Researcher: The target is an ArnR1-like winged helix-turn-helix domain-containing protein from Archaeoglobi, possibly just one domain of it: MEYGSIATNPNKMKLVQIIAKKEQNLENLAKKIRMPVQTAKSLLEELMEEGLIIKEGEVYKLSEKGEKAIKEIGEFKASV

The starting antibody Fv, numbered sequentially along its heavy (H:) and light (L:) chains, is: VH: QVQLQQSGPGLVKPSGTLSLTCAVSGASFTDGLGWSWVRQSPGRGLEWIGGIDTDLDTTYSPSLKSRVTMSVDQPKNQFSLHLTSVTAADTAVYYCARREVGLGYWGQGTLVTVSS VL: DIQLTQSPSSLSVSVGDRVTITCRASQAISNRFAWYQQKPGKAPKLLLYAVSNLYSGVPSRFSGSGSGTDFTLTISSLQPEDFATYYCQHYSSLIFFGGGTKVEIK

Predicted complex (target, then binder):
Amino acid sequence: MEYGSIATNPNKMKLVQIIAKKEQNLENLAKKIRMPVQTAKSLLEELMEEGLIIKEGEVYKLSEKGEKAIKEIGEFKASV
Amino acid sequence: QVQLQQSGPGLVKPSGTLSLTCAVSGASFTDGLGWSWVRQSPGRGLEWIGGIDTDLDTTYSPSLKSRVTMSVDQPKNQFSLHLTSVTAADTAVYYCARREVGLGYWGQGTLVTVSS
Amino acid sequence: DIQLTQSPSSLSVSVGDRVTITCRASQAISNRFAWYQQKPGKAPKLLLYAVSNLYSGVPSRFSGSGSGTDFTLTISSLQPEDFATYYCQHYSSLIFFGGGTKVEIK
Repeated sequence: MEYGSIATNPNKMKLVQIIAKKEQNLENLAKKIRMPVQTAKSLLEELMEEGLIIKEGEVYKLSEKGEKAIKEIGEFKASV
Repeated sequence: QVQLQQSGPGLVKPSGTLSLTCAVSGASFTDGLGWSWVRQSPGRGLEWIGGIDTDLDTTYSPSLKSRVTMSVDQPKNQFSLHLTSVTAADTAVYYCARREVGLGYWGQGTLVTVSS
Repeated sequence: DIQLTQSPSSLSVSVGDRVTITCRASQAISNRFAWYQQKPGKAPKLLLYAVSNLYSGVPSRFSGSGSGTDFTLTISSLQPEDFATYYCQHYSSLIFFGGGTKVEIK
């Protein structure tokens, strides 16, 4: 809801959730979401621009905003 | 509203297999990030045993890895722990837990005693 | 393996006191760090996640800080219901718990 891009983009939502389970590199993320590497990279760059994830070295991690977003998404699903 | 209900025997013979099941209501398997088993004893405190995520990837504590397996029955919304070759050192209260960010939802706990 | 060492192991305090509990990791760890409260006969309850974020329903008198190897839980004004044992946790691909800190009301 307040994290609008992931609320309306299932692939972005899935990427954020996969990163929340385990911080990992581009190749692993692309495999998990079953996308070509360049497509996954583009989505990850959009998520970084939105401030939901960060990259440290080769590894993608949730930002503080991303950690709150995952918590709020979990609360929304549990309340439905 | 999310509830974790544990079941399984509370007494296990030495060298036997400890088996516990955690049934989840109020949420589906895919709504969180995964499931864990944690145990607690006076001598060891809280000890994470292992977990299985919503992609069915398992990770086990290195100290227990050779004796532990976990499984998920998604249609029943249940997950299970099996610990083999138990000794008195495995006597503890066992908890299942659901990961949301940390372990936000916990079962009621099951005291498992390993005794002849 | 990562070891989490909590201090103190126990403390006696009065209602209204500011309580500080520390947790030290044996090596630098990420901000995937949590605190739990446990009362006798009950499962632990999640208080804080990602170092400083309050979990749902947790009173604002609880706060967390730290990075690297040193992490702190603070209770700004202890209430009678805060008598409990507190555990720190690192929740990366493996999960490690601290040994606990028992907070007793004097």

All structures and outcomes here are computed, not measured.

What is the predicted effect of H:Thr59Asp on binding?

Modeller: Positive, so this becomes the running best. Neither side chain at this CDR-H2 position holds a steady contact, though H:Leu33 now reaches target Gln17 and L:Ser93 target Lys22. The acid may suit this lysine-rich surface, but no direct contact explains the gain.

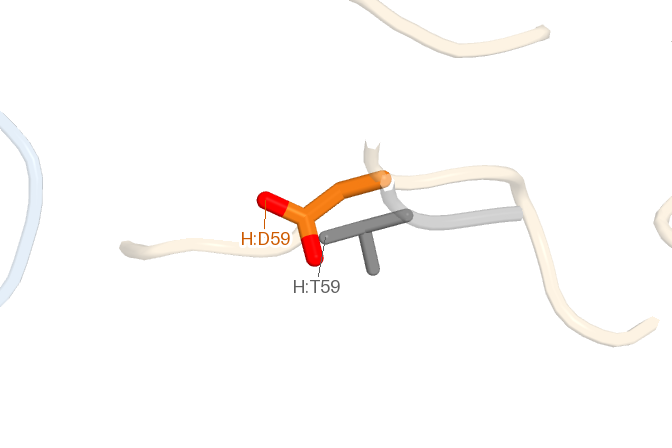
H:Thr59Asp, with the old side chain gray and the new one orange; target residues, blue in these close-ups, are too distant to appear here. Dashes in these pictures mark polar contacts in a single prediction; a bond that most other predictions lack is treated as absent in the text.

Researcher: Should I prioritize H:Val101Leu/L:Tyr55Phe?

Modeller: No, predicted binding falls. In CDR-H3, the longer leucine leaves target Lys71 for Glu67 and Ile70. L:Phe55 only grazes Lys71, where the tyrosine rested, and L:Ser56 loses its hydrogen bond to it. Loosening the hold on that lysine may be the cost.

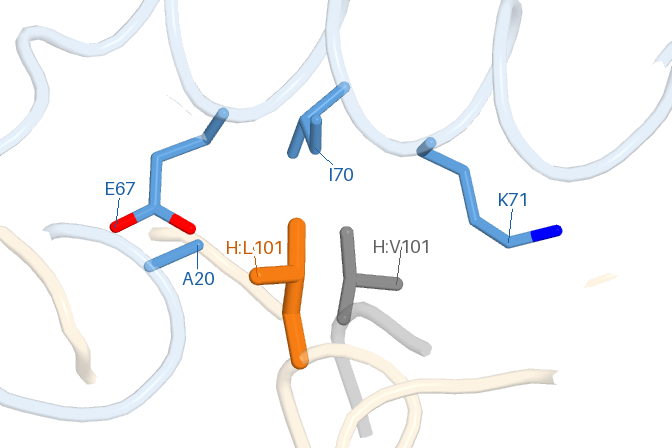
H:Val101Leu with target Ala20, Glu67, Ile70 and Lys71.

Researcher: How does H:Asp53Phe/L:Ser56Pro/L:Ser93Thr look?

Modeller: Very poor; predicted binding deteriorates sharply, and no reliable pose emerges. H:Asp53 lay against target Lys21, L:Ser93 against Lys22, and L:Ser56 hydrogen-bonded to Lys71 and Glu75. Proline lacks serine's hydroxyl and backbone NH, but any of the three could be responsible.

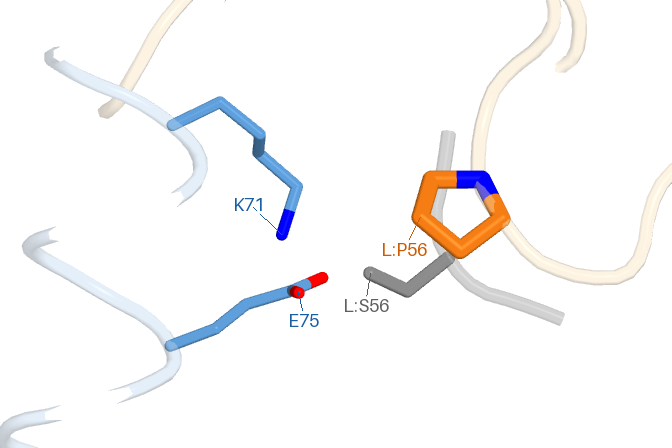
L:Ser56Pro with target Lys71 and Glu75.

Researcher: If the binder carried H:Val101Arg/L:Tyr49Asn, would binding get stronger?

Modeller: No, it is predicted to weaken greatly, with no dependable placement. Both original residues lean on target Lys71. Arginine may bring charge repulsion, while asparagine removes an aromatic surface suited to lysine's hydrocarbon stem.

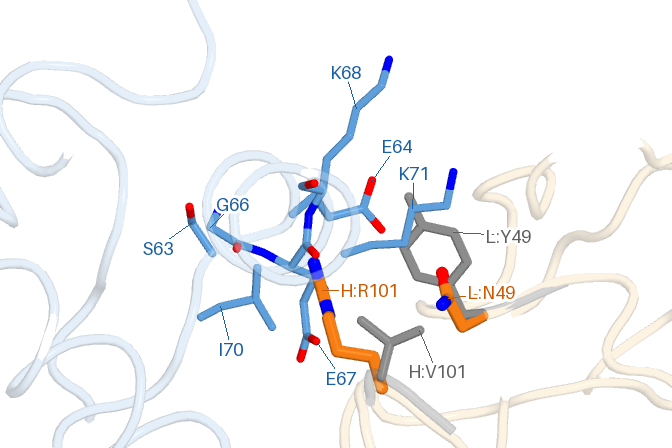
H:Val101Arg/L:Tyr49Asn laid onto the earlier pose, with target residues including Glu67, Lys68, Ile70 and Lys71.

Researcher: What is the expected effect of H:Gly32Ser/H:Leu33Arg/L:Tyr55Glu?

Modeller: Strongly negative, and the pose is uncertain. H:Gly32 had no steady partner, but H:Leu33 in CDR-H1 covered target Gln17, Ala20 and Lys21, and L:Tyr55 met Lys71. Putting charges at both packing positions is a plausible cause.

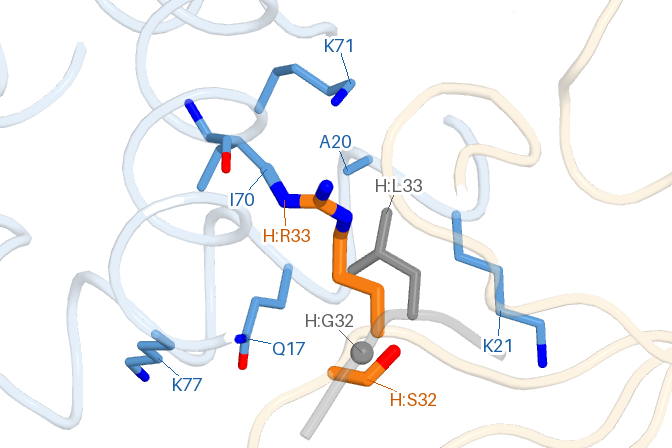
H:Leu33Arg/H:Gly32Ser with target Gln17, Ala20, Lys21, Ile70, Lys71 and Lys77.

Researcher: Should H:Leu33Glu/L:Tyr49Asp/L:Ser56Asp be a priority?

Modeller: No, predicted binding falls steeply, without a trustworthy pose. Acids replace the leucine beside target Lys21, the tyrosine against Lys71 and the serine bonded to Lys71 and Glu75. Opposite charge alone seems a poor substitute for packing, and L:Asp56 might repel Glu75.

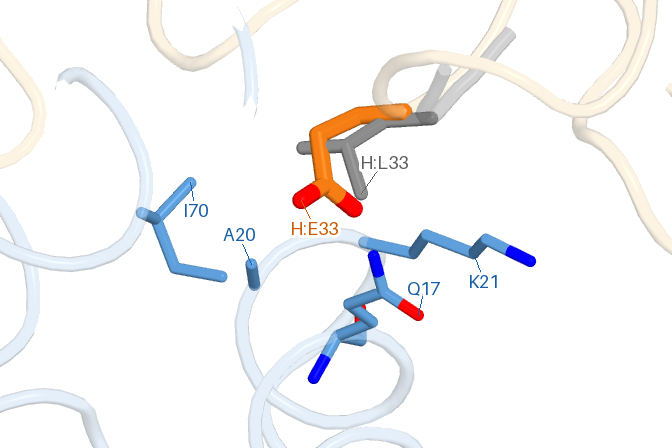
H:Leu33Glu laid onto the earlier pose, with target Gln17, Ala20, Lys21 and Ile70.

Researcher: How does H:Arg98Gln/L:Ser30Lys look for binding?

Modeller: Poor; modelled binding deteriorates. In CDR-L1, a serine that brushed target Glu23 becomes a lysine that touches Ile54 and forms a salt bridge with Glu56. However, position H:98 loses its faint contact with target Gly74, H:Asp31 leaves Lys77 and H:Leu33 leaves Gln17. Those losses may outweigh the gains.

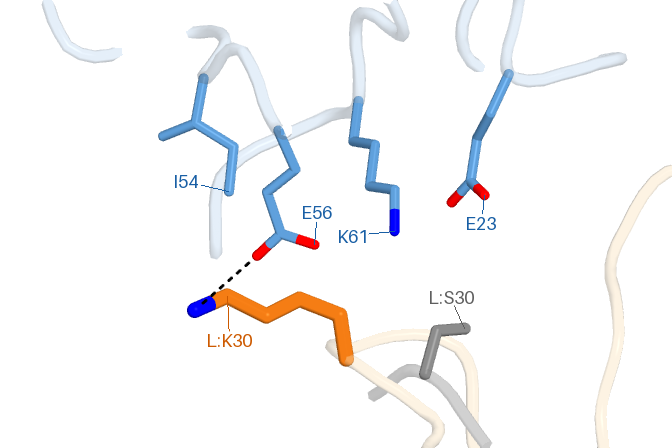
L:Ser30Lys with target Glu23, Ile54, Glu56 and Lys61.

Researcher: Would H:Gly32Asn/H:Val101Phe strengthen binding?

Modeller: No, it is expected to weaken severely, and the complex cannot be placed with confidence. The glycine had no stable contact, while the valine sat against target Lys71. A ring may be too bulky there, though this pair cannot separate the two effects.

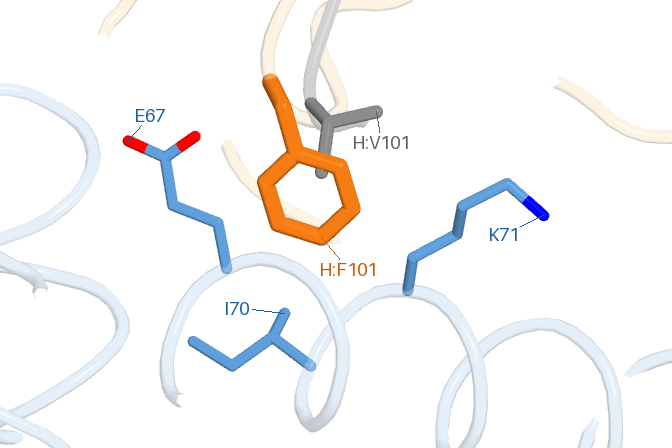
H:Val101Phe with target Glu67, Ile70 and Lys71.

Researcher: What is predicted for H:Gly32Phe/L:Tyr49Phe/L:Ser93Gly?

Modeller: Positive, and all three carry forward into the running best. Where glycine held nothing, H:Phe32 nestles against target Ile70, Ile73, Gly74 and Lys77, a largely nonpolar helical patch suited to a ring. L:Phe49 keeps the Lys71 contact. L:Gly93 trades contact with Lys22 for a backbone-to-backbone hydrogen bond with Lys21, while H:Asp55 switches from Lys21 to Lys14. The new packing probably helps, but the credit cannot be divided here.

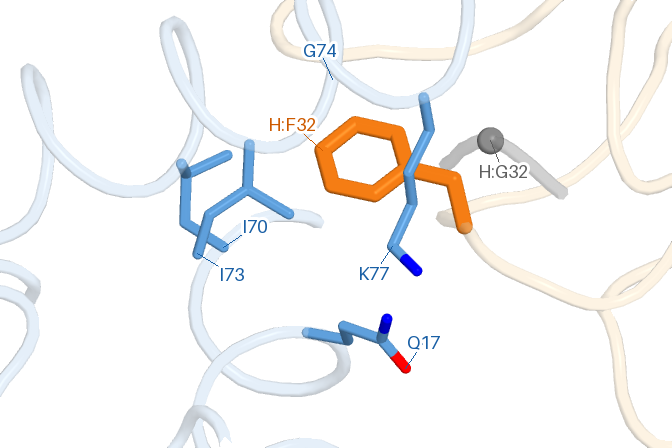
H:Gly32Phe with target Gln17, Ile70, Ile73, Gly74 and Lys77.

Researcher: Should I prioritize H:Gly26Glu/H:Asp55Ser/L:Ser92Ile?

Modeller: No, computed binding falls. Position H:26 stays marginal, near target Ala78 and Val80. H:Ser55 gives up the salt bridge to Lys14. L:Ile92 lies along Lys21, Lys22 and Glu23 but loses serine's hydrogen bond to Glu23, as does neighboring L:Ser30. This charged edge seems to prefer polar partners.

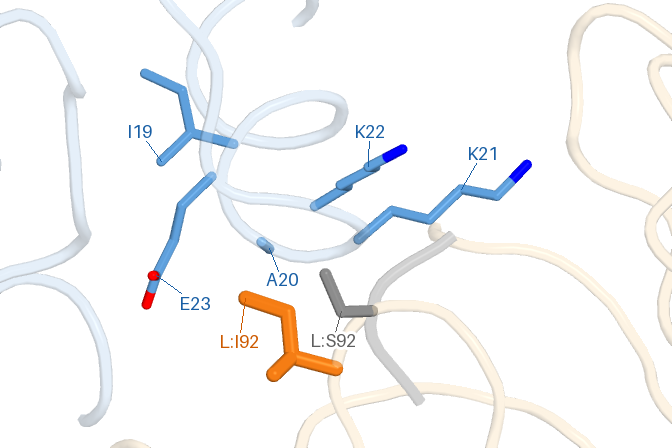
L:Ser92Ile with target Ile19, Ala20, Lys21, Lys22 and Glu23.

Researcher: How does L:Phe49Leu/L:Ser56Gly look?

Modeller: Poor, with predicted binding deteriorating. Leucine still meets target Lys71, and glycine still bonds to Glu75, using its backbone. H:Val101 shifts from Lys71 to Ile70, and H:Leu33 loses Lys21. With the mutated positions keeping their partners, the contacts offer no clear explanation.

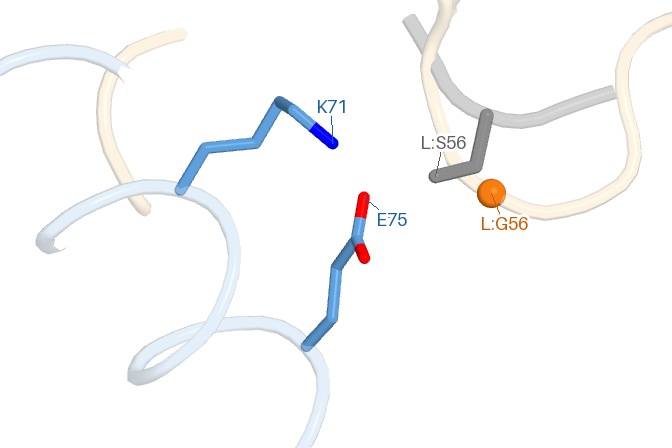
L:Ser56Gly with target Lys71 and Glu75.

Researcher: With H:Asp31Asn/H:Leu33Ile, would binding get stronger?

Modeller: Yes, much stronger in the prediction, making this the running best. H:Asp31 only skimmed target Gln17 and Lys77, whereas asparagine, whose amide can donate a hydrogen bond, engages Lys77's backbone. H:Ile33 gives up leucine's Lys21 contact, stays against Gln17 and adds a backbone hydrogen bond to it. H:Phe32 also reaches Gln17, H:Asp55 pairs with Lys32, and H:Asp59 with Lys21. Together, the mutations appear to seat the heavy-chain loops better.

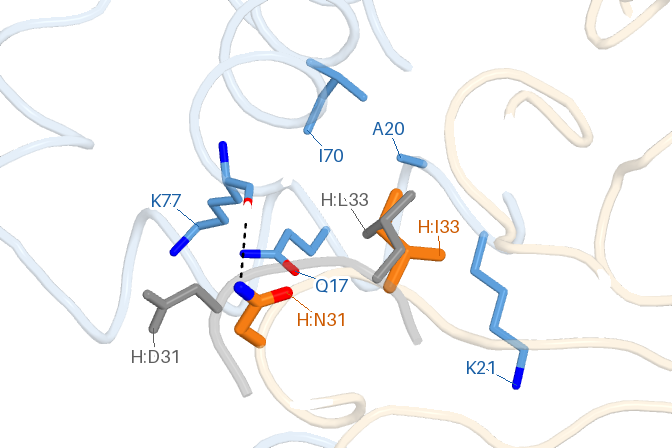
H:Leu33Ile/H:Asp31Asn with target Gln17, Ala20, Lys21, Ile70 and Lys77.

Researcher: What is the predicted effect of H:Val101Phe alone?

Modeller: Strongly negative. The ring touches target Ile70 and Lys71, just as valine does. Yet H:Phe32 loses Lys77, H:Ile33 its bond to Gln17, and H:Val2 its backbone bond to Ala78. The extra bulk seemingly dislodges other parts of the heavy chain.

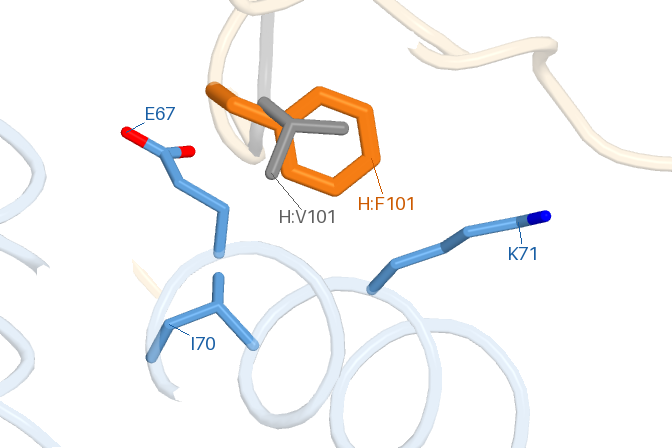
H:Val101Phe with target Glu67, Ile70 and Lys71.

Researcher: Is H:Ile33Tyr worth prioritizing?

Modeller: No, predicted binding falls sharply. Tyrosine abandons target Gln17, instead contacting Lys77 and hydrogen-bonding to Gly74's backbone. H:Phe32 loses Ile70, and H:Thr54 its bond to Lys14. The new ring probably intrudes on its neighbor's patch.

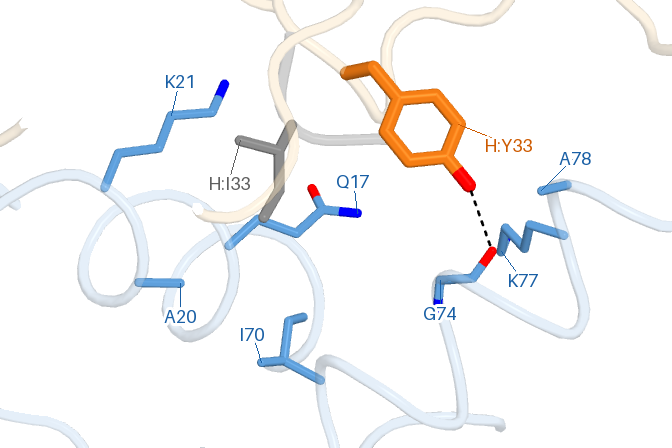
H:Ile33Tyr with target residues including Gln17, Gly74, Lys77 and Ala78.

Researcher: How does H:Phe32Ile look?

Modeller: Poor; expected binding deteriorates. Phenylalanine spans target Gln17, Ile70, Ile73, Gly74 and Lys77, while isoleucine manages only a glancing contact with Gln17. H:Ile33's bond to Gln17 also goes. This single mutation suggests the patch needs the ring's reach and breadth as well as its hydrophobicity.

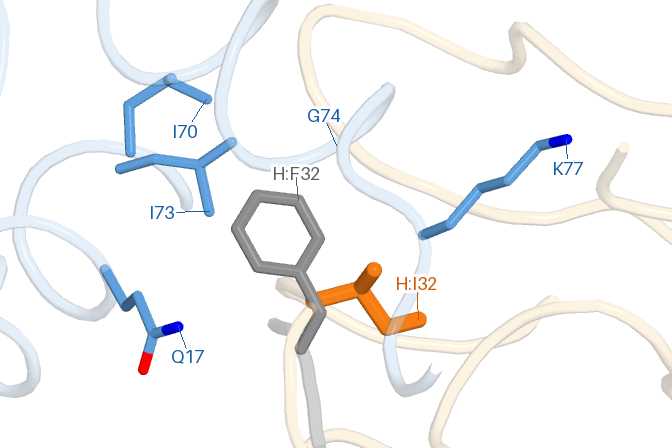
H:Phe32Ile with target Gln17, Ile70, Ile73, Gly74 and Lys77.

Researcher: If the binder carried H:Phe32Gly/H:Asp59Thr/L:Phe49Tyr, would it bind more strongly?

Modeller: No, these reversions are predicted to weaken it greatly. H:Gly32 makes a backbone bond to target Gln17 but vacates the nonpolar patch. H:Thr59 cannot keep the salt bridge to Lys21, and L:Tyr49 retains Lys71 but loses Glu67. Each may contribute.

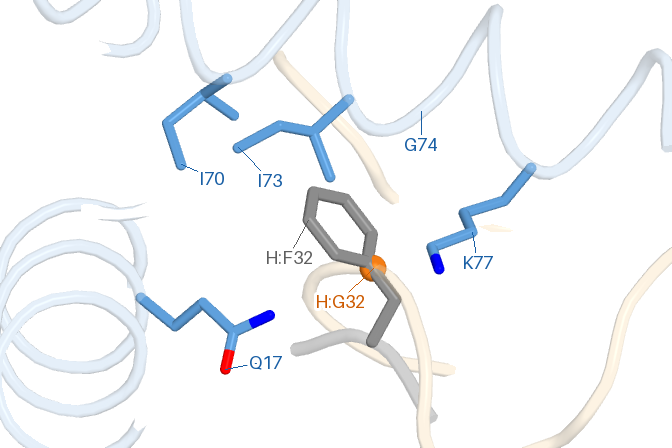
H:Phe32Gly with target Gln17, Ile70, Ile73, Gly74 and Lys77.

Researcher: Which design is best overall?

Modeller: The one carrying H:Asp31Asn/H:Gly32Phe/H:Leu33Ile/H:Thr59Asp/L:Tyr49Phe/L:Ser93Gly. It has a confident modelled interface and is predicted to bind far better than the start.

Its sequence is: VH: QVQLQQSGPGLVKPSGTLSLTCAVSGASFTNFIGWSWVRQSPGRGLEWIGGIDTDLDTDYSPSLKSRVTMSVDQPKNQFSLHLTSVTAADTAVYYCARREVGLGYWGQGTLVTVSS VL: DIQLTQSPSSLSVSVGDRVTITCRASQAISNRFAWYQQKPGKAPKLLLFAVSNLYSGVPSRFSGSGSGTDFTLTISSLQPEDFATYYCQHYSGLIFFGGGTKVEIK

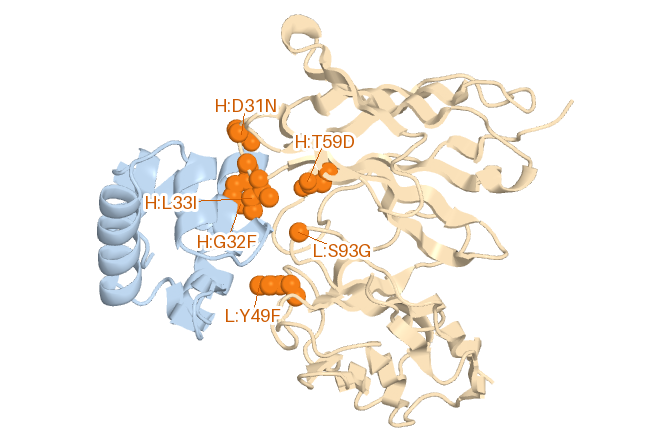
The whole final complex, with the target pale blue, the binder pale orange and side chains that differ from the start as orange spheres.

Researcher: What does this target want from a binder?

Modeller: The predictions favor phenylalanine at H:32 on the target's Ile70, Ile73 and Gly74 patch, flanked by asparagine at H:31 for Lys77's backbone and isoleucine at H:33 for Gln17. Around target Lys71, they favor a compact valine at H:101, aromatics at L:49 and L:55, and serine at L:56.

The favored design also sets aspartates at H:53, H:55, H:57 and H:59 against target Lys14, Lys21 and Lys32. Serines at L:30 and L:92 bond to Glu23, L:Gly93 bonds to Lys21's backbone, and L:Arg32 pairs with Glu67.

The clearest things to avoid, each predicted from a single mutation, are phenylalanine at H:101, tyrosine at H:33 and shrinking H:32 to isoleucine. Charges at the packing positions H:33, H:101, L:49 and L:55 also look unfavorable, though that evidence comes only from combined mutations.